# Exploring a minibinder against phosphopantetheine adenylyltransferase

The starting design is a 63-residue minibinder that lays its third strand and its helix against phosphopantetheine adenylyltransferase from Faecalibaculum. All structures and binding outcomes here are computed predictions, with no experimental measurements behind them.

Target sequence: MAVKAAFCGTFDPVTNGHLALIERAAAQFDFLTVVVSPNSSKQCLLSADERRTLLEQSVAHLPNVSVMQFEGLATEAARKAGASVLVRGLRGAVDADYEYNMAQMNRRIAPEIETVLLFSDPETALISSSNVRELLRYHLPVDDLVPLPVNAWLQEQSLAADTDTHQESAAGNHLQSKEEGK

Starting binder: MRRRLRLEDPDGVAIDVYGRADAPEDDLSGAFLVVLPQNSDNPEAVRALIERAYRLYEEARRR

In silico complex, binder last:
């Protein structure tokens, strides 16, 4: 009677808010599949492969968690993963109407799959991929908002883009500027 | 996973809050919420119940 759950999202990038929810879901279910949506309707900061890789690295300490990519309905992703539960994060009551409507639609489409809402921890409730992307657009630090693999990836992008010979400056190479090479 | 609490509104709309099987019944840390849509097309009542559950969760986390 193992209970398998799925947690779907874009994860662009994965944040400490996502990781907190994933860790709590992994503690409650026998197996958790985290599903990365390619989300071709929006321009993403990271490629789908980059998002998957960083997510895998960020959850590597959780033995019952796996990651897959899937384009389609969340119910289809859950069926592909063999999950009977869809986990959704809830940051506050303002999202309740949307999540309730989505849960009703999902039950109509896939009555064997139950939607479970998981409340965000107060400390991480405001951490979203959108907030992280906004800070990055203005070159502000995100060190405490994202998992270590994401921080390492961002540092590698900054260093790889720096072609100026003054890279040895004392401030640890205050160089991030013109490198957005991804 | 074990039901910890059922919240009901006067119109009979209800939601269940779930938590760890090995935790005390009054420990809402790690609690989940199951939305129960079948007895009412009353989204305002469901929202109010979710809001109550969220406040209880926040209070439990502060302990």
């Amino acid at each position: 009677m193992a209970v398998k759950a799925a947690f779907c999202g874009t994860f662009d990038p994965v944040t400490n808010g996502h990781l907190a929810l994933i860790e709590r879901a992994a503690a409650q279910f026998d197996f958790l599949t985290v599903v990365v949506s390619p989300n071709s309707s929006k321009q993403c900061l990271l490629s789908a492969d980059e998002r998957r890789t960083l997510l895998e690295q960020s959850v590597a300490h959780l033995p019952n968690v796996s990651v897959m990519q899937f384009e389609g309905l969340a119910t289809e992703a859950a069926r592909k993963a063999g999950a009977s539960v869809l986990v959704r994060g809830l940051r506050g009551a303002v999202d309740a109407d949307y999540e309730y409507n989505m849960a009703q639609m999902n039950r109509r489409i896939a009555p064997e799959i139950e939607t479970v809402l998981l409340f965000s921890d107060p400390e991480t409730a405001l951490i979203s991929s959108s907030n992280v992307r906004e800070l990055l657009r203005y070159h502000l630090p995100v060190d405490d908002l994202v998992p270590l693999p994401v921080n390492a990836w961002l540092q590698e992008q900054s260093l790889a883009a720096d072609t100026d010979t003054h890279q040895e400056s004392a401030a640890g190479n205050h160089l991030q500027s013109k490198e957005e090479g991804k | 996973m074990r039901r910890r609490l059922r919240l009901e509104d006067p119109d009979g709309v209800a939601i269940d809050v779930y938590g760890r099987a090995d935790a005390p019944e009054d420990d809402l840390s790690g609690a989940f919420l199951v939305v129960l849509p079948q007895n009412s097309d009353n989204p305002e009542a469901v929202r109010a119940l979710i809001e109550r559950a969220y406040r209880l969760y926040e209070e439990a986390r502060r302990r």

The binder's strand pairs with a target strand through a backbone hydrogen bond from Leu33 to target Leu117. Its helix runs past target Tyr100, Ala96, Ala93 and Phe119, ending with a salt bridge from Arg61 to target Asp121. Each variant modifies the parent sequence, meaning the best binder so far.

## Variant 1

Should Leu33→Pro with Pro37→Leu be avoided?

Result: Yes, predicted binding drops, and the pair is discarded. No reliable pose emerges, so the new contacts are unknown. Proline lacks an amide hydrogen and may disrupt strand pairing with target Leu117, though replacing loop residue Pro37, which rests on target Arg107, could also matter.

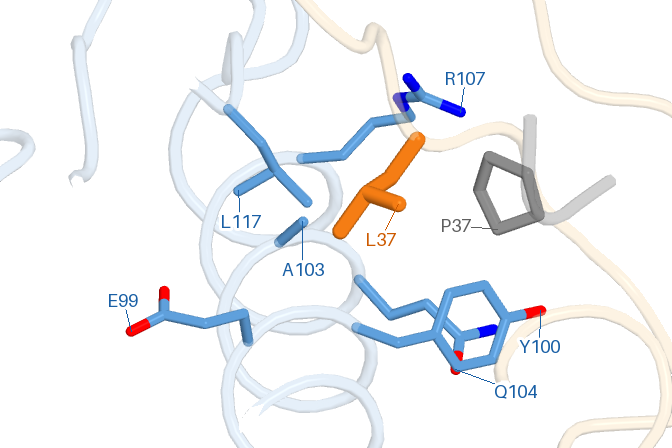
Pro37→Leu, overlaid on the parent's pose near target Gln104 and Arg107, with the old side chain gray, the new one orange and target residues blue. Each close-up shows one of several predicted models, with close polar atoms joined by dashes; the description keeps to bonds found in a majority of the models.

## Variant 2

Would Phe32→Val with Val35→Arg help or hurt the interaction?

Result: Help, by prediction, and both are kept. Phe32 lies against target Gln28, Val116 and Leu118, whereas Val32 touches target Arg24 and Gln28 and pairs backbones with target Phe119. Position 35 trades packing on target Tyr100 and Leu117 for a salt bridge to target Glu114. Binder Val34 takes over Leu33's backbone bond, suggesting that the strand slips by one residue into a better register.

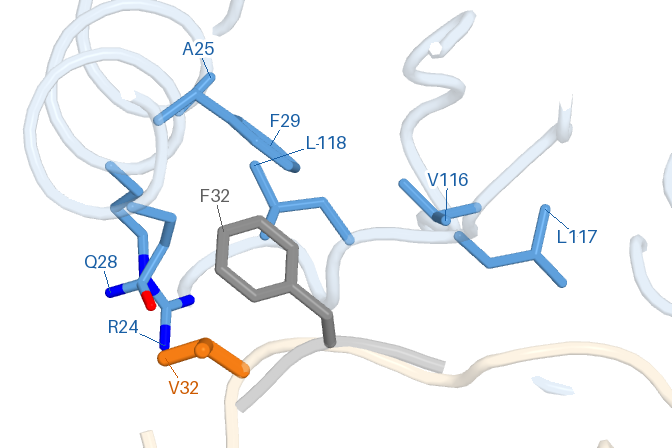
Phe32→Val near target Arg24, Gln28 and Leu118.

## Variant 3

Does Val32→Phe with Pro37→Trp raise binding?

Result: It doesn't; modelled binding falls, and the parent sequence stays. Trp37 reaches target Arg107, Glu114 and Thr115, where proline only grazes the surface. Phe32, however, returns to target Val116 and Leu118 and loses the backbone bond to target Phe119, which may outweigh that gain.

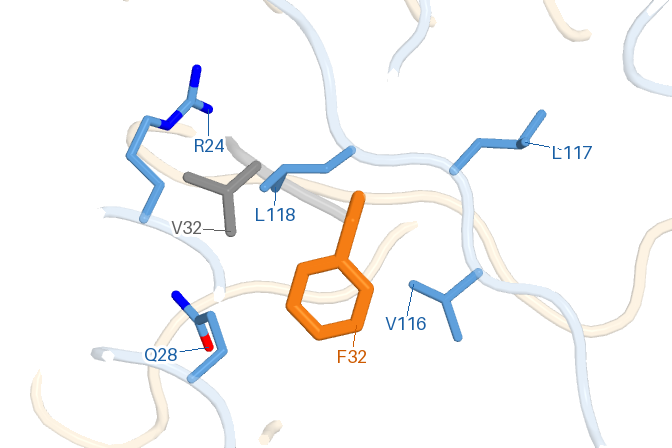
Val32→Phe beside target Val116 and Leu118.

## Variant 4

Does Val17→Arg with Arg47→Glu raise, lower or preserve binding?

Result: It lowers predicted binding sharply, so neither is kept. The variant cannot be placed with confidence. In the parent, Val17 on the second strand touches target Phe119, and helix residue Arg47 forms a salt bridge with target Asp97. A charge at a hydrophobic contact and an acid facing another acid are both plausible liabilities.

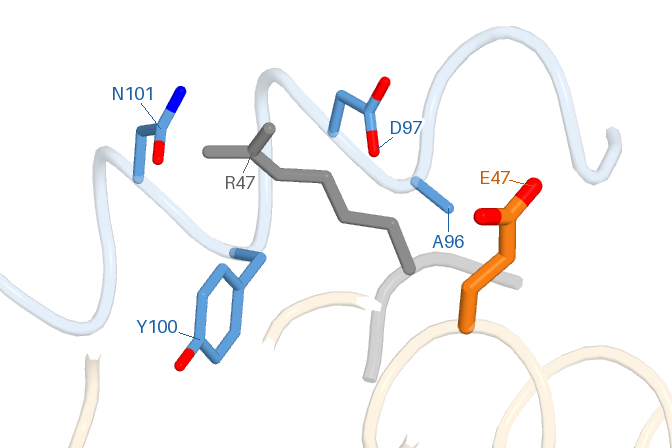
Arg47→Glu near target Asp97, Tyr100 and Asn101.

## Variant 5

Do Leu33→Phe, Glu51→Arg and Tyr54→Phe leave binding intact?

Result: Yes, and predicted binding improves, so all three carry forward. Position 33 keeps target Val116 and Leu118 while exchanging Phe29 for Gln28. On the helix, Arg51 adds a salt bridge to target Asp97. Phe54 preserves the ring's packing but gives up a hydrogen bond to the backbone of target Arg91. Their separate contributions are unresolved.

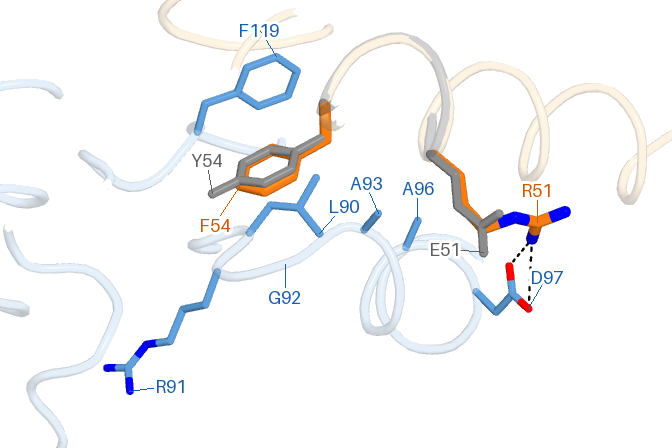
Tyr54→Phe and Glu51→Arg near target Arg91, Ala93, Asp97 and Phe119.

## Variant 6

Should Arg4→Val with Leu36→Ile be avoided?

Result: No, the pair boosts computed binding and joins the parent sequence. Position 4, on the first strand, makes no lasting target contact either way, and loop residue 36 still meets target Tyr100 and Leu117. The contacts do not explain the gain.

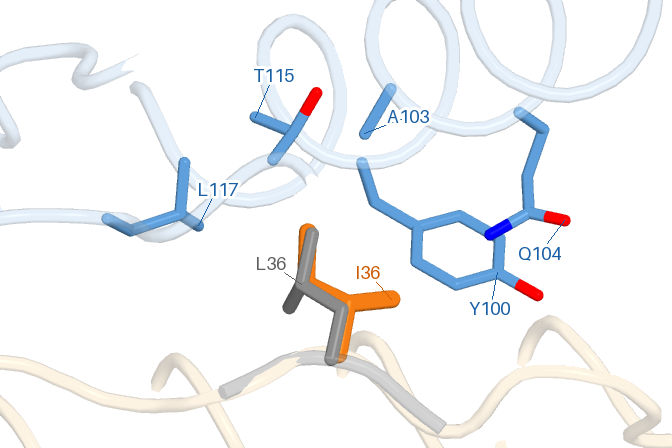
Leu36→Ile beside target Tyr100 and Leu117.

## Variant 7

Would Arg51→Ala help or hurt the interaction?

Result: It is predicted to help, and alanine stays. The salt bridge to target Asp97 disappears while contact with target Ala93 remains. Elsewhere, binder Val32 gains packing against target Phe119, and Ile36 against target Ala103, as a few other contacts lapse. A small side chain may let the binder settle more comfortably.

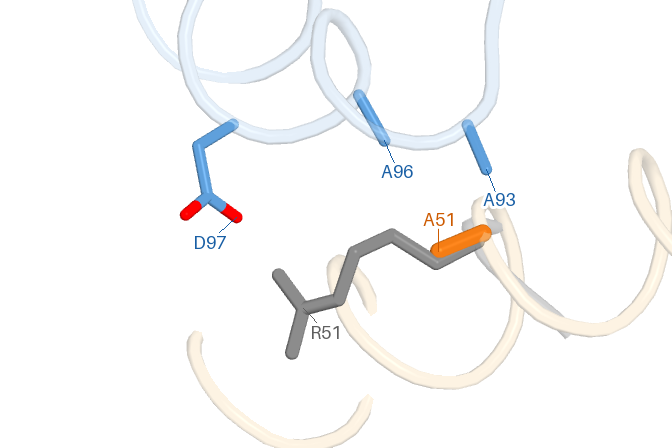
Arg51→Ala facing target Ala93, Ala96 and Asp97.

## Variant 8

Does Phe33→Leu with Ser40→Val raise binding?

Result: It doesn't; expected binding weakens, and both are dropped. Leu33 retains target Val116 and Leu118 but swaps Gln28 for Phe29, while loop position 40 only brushes target Tyr100 either way. The packing just gained by binder Val32 and Ile36 vanishes, hinting that the ring helps seat the strand.

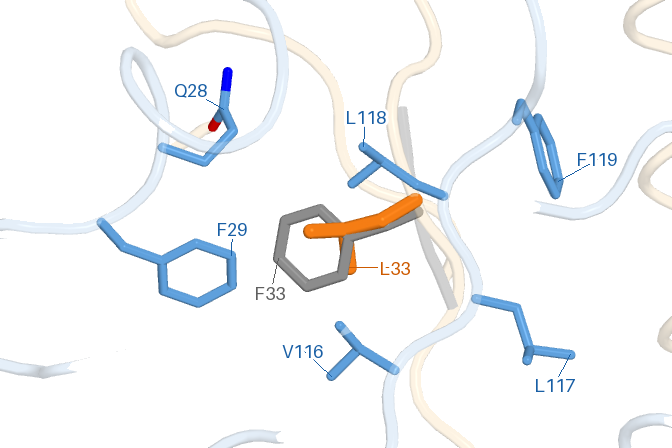
Phe33→Leu among target Gln28, Phe29, Val116 and Leu118.

## Variant 9

Does Phe54→Leu with Arg55→His raise, lower or preserve binding?

Result: It greatly lowers modelled binding, leaving the parent sequence unchanged. Phe54 touches target Leu90 through Ala93 as well as Phe119; leucine misses Arg91 and Ala93. His55 also loses arginine's contact with target Ala93, so this stretch of helix probably covers the target less well.

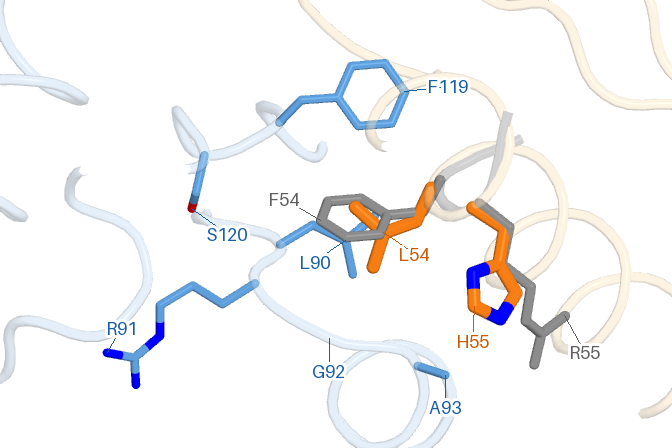
Phe54→Leu and Arg55→His near target Arg91, Ala93 and Phe119.

## Variant 10

Does Arg47→Ile leave binding intact?

Result: Yes, predicted binding improves, and Ile47 is adopted. It gives up the salt bridge but still lies against target Asp97 and Tyr100, and adds target Ala96. Compact hydrophobic packing appears to suit this patch better than an ion pair.

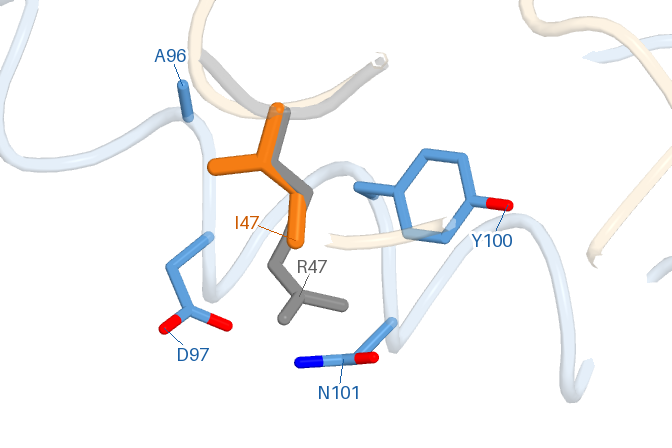
Arg47→Ile against target Ala96, Asp97 and Tyr100.

## Variant 11

Should the combination of Arg55→Tyr, Tyr57→Trp and Arg61→Phe be avoided?

Result: Yes, computed binding drops steeply, and none is retained. Position 55 still touches target Ala93. Trp57 loses tyrosine's hydrogen bonds to target Arg24 and the Ser120 backbone, and Phe61 loses the salt bridge to target Asp121. Aromatic bulk seems a poor replacement for these polar links.

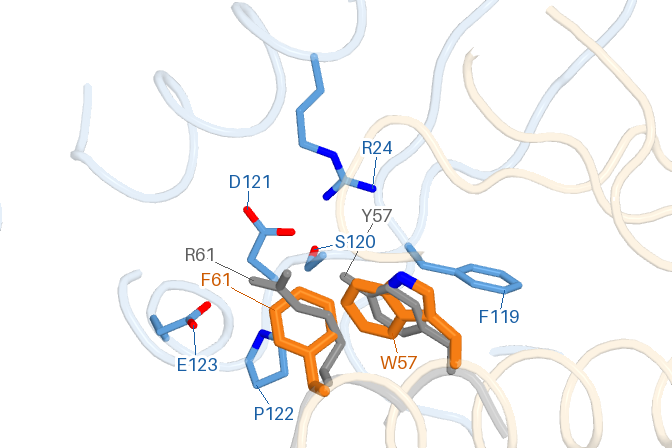
Tyr57→Trp and Arg61→Phe near target Arg24, Ser120 and Asp121.

## Variant 12

Would Pro43→Leu, Ile47→Met and Ala51→Tyr help or hurt the interaction?

Result: Hurt, and badly, in the prediction; the parent sequence stands. All three helix positions keep their partners, but binder Ile36 and Pro37 lose backbone hydrogen bonds to target Thr115 and Gln104. The added bulk may displace that binder loop.

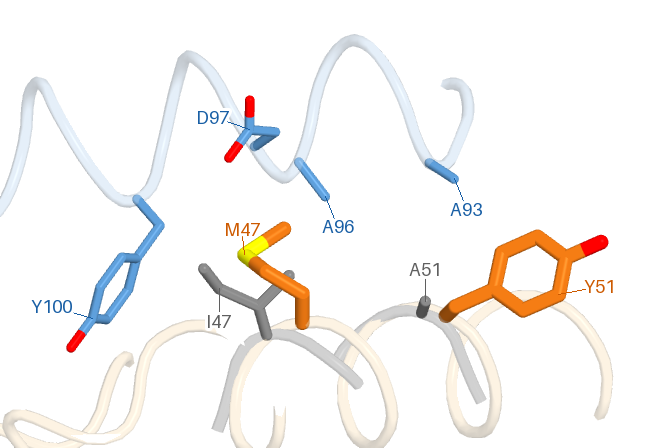
Ile47→Met and Ala51→Tyr facing target Ala93, Asp97 and Tyr100.

## Variant 13

Does Val32→Leu raise binding?

Result: It doesn't; it lowers predicted binding, so valine remains. The backbone bond to target Phe119 survives, but the side chain leaves that ring for target Gln28. Shorter, β-branched valine probably fits this strand position better.

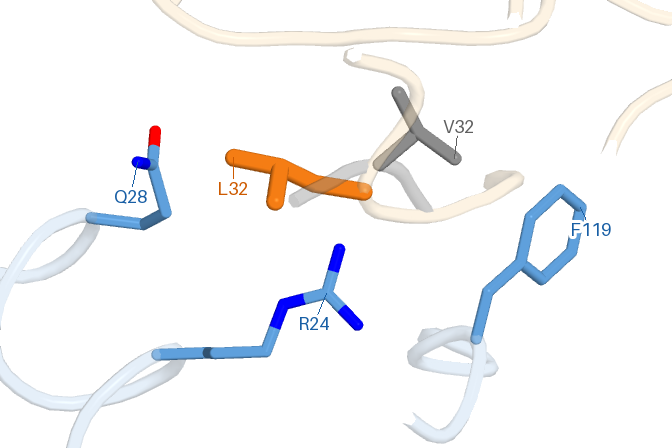
Val32→Leu near target Arg24, Gln28 and Phe119.

## Variant 14

Does Arg20→Phe with Ile47→Leu raise, lower or preserve binding?

Result: It lowers expected binding substantially, and both are set aside. Loop residue 20 goes from skimming the target to resting on its Arg24 and Gln28, and Leu47 keeps isoleucine's partners. However, binder Ile36 loses target Thr115 and Ala51 loses target Ala93. Either substitution could be shifting the binder.

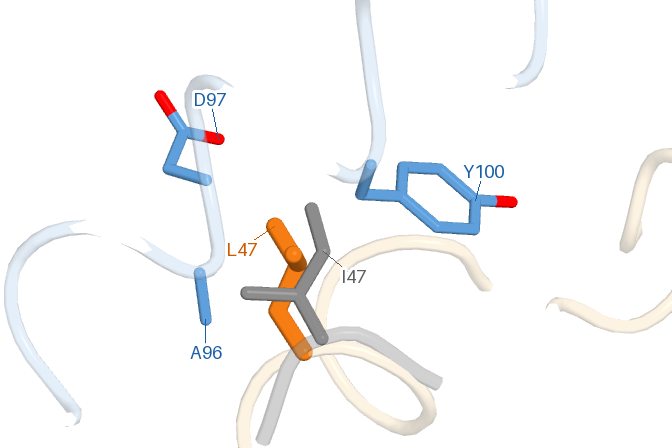
Ile47→Leu beside target Ala96, Asp97 and Tyr100.

## Variant 15

Does Tyr57→Ile leave binding intact?

Result: No, it severely impairs predicted binding, and tyrosine is retained. Isoleucine touches only target Phe119, losing target Pro122 and the hydrogen bonds to target Arg24 and Ser120. Together with the tryptophan variant, this suggests that both tyrosine's reach and its hydroxyl matter.

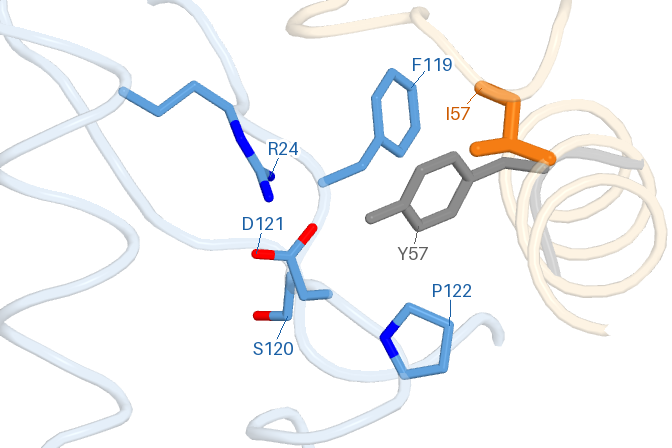
Tyr57→Ile near target Arg24, Phe119, Ser120 and Pro122.

## What the predictions favor

The best design is variant 10, with a confidently modelled interface and far better predicted binding than the start. It carries Arg4→Val, Phe32→Val, Leu33→Phe, Val35→Arg, Leu36→Ile, Arg47→Ile, Glu51→Ala and Tyr54→Phe.

Final binder: MRRVLRLEDPDGVAIDVYGRADAPEDDLSGAVFVRIPQNSDNPEAVIALIARAFRLYEEARRR

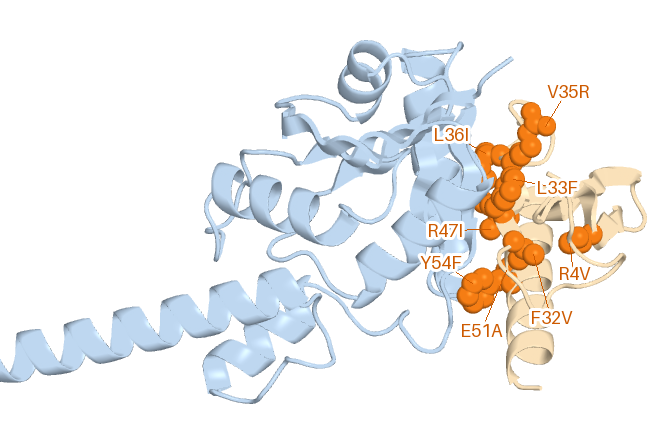
The final complex, with the target pale blue, the binder pale orange and side chains that differ from the start as orange spheres.

The predictions favor a binder whose Val32, Val34 and Ile36 pair backbones with target Phe119, Leu117 and Thr115. Between these β-branched residues, aromatic Phe33 covers target Val116 and Leu118, and positively charged Arg35 meets target Glu114.

Along the binder helix, they favor hydrophobic Ile47 and small Ala51 over salt bridges to target Asp97, with Phe54 against the target loop at Arg91 and Gly92. Polar contacts are preferred at the helix's end, where Tyr57 bonds to target Arg24 and Ser120, and Arg61 pairs with target Asp121.

They disfavor larger residues at binder position 32 and the loss of Tyr57. On the weaker evidence of combined substitutions, they also discourage proline at 33, arginine at 17, an acid at 47, bulk at 51 and removing the ring at 54.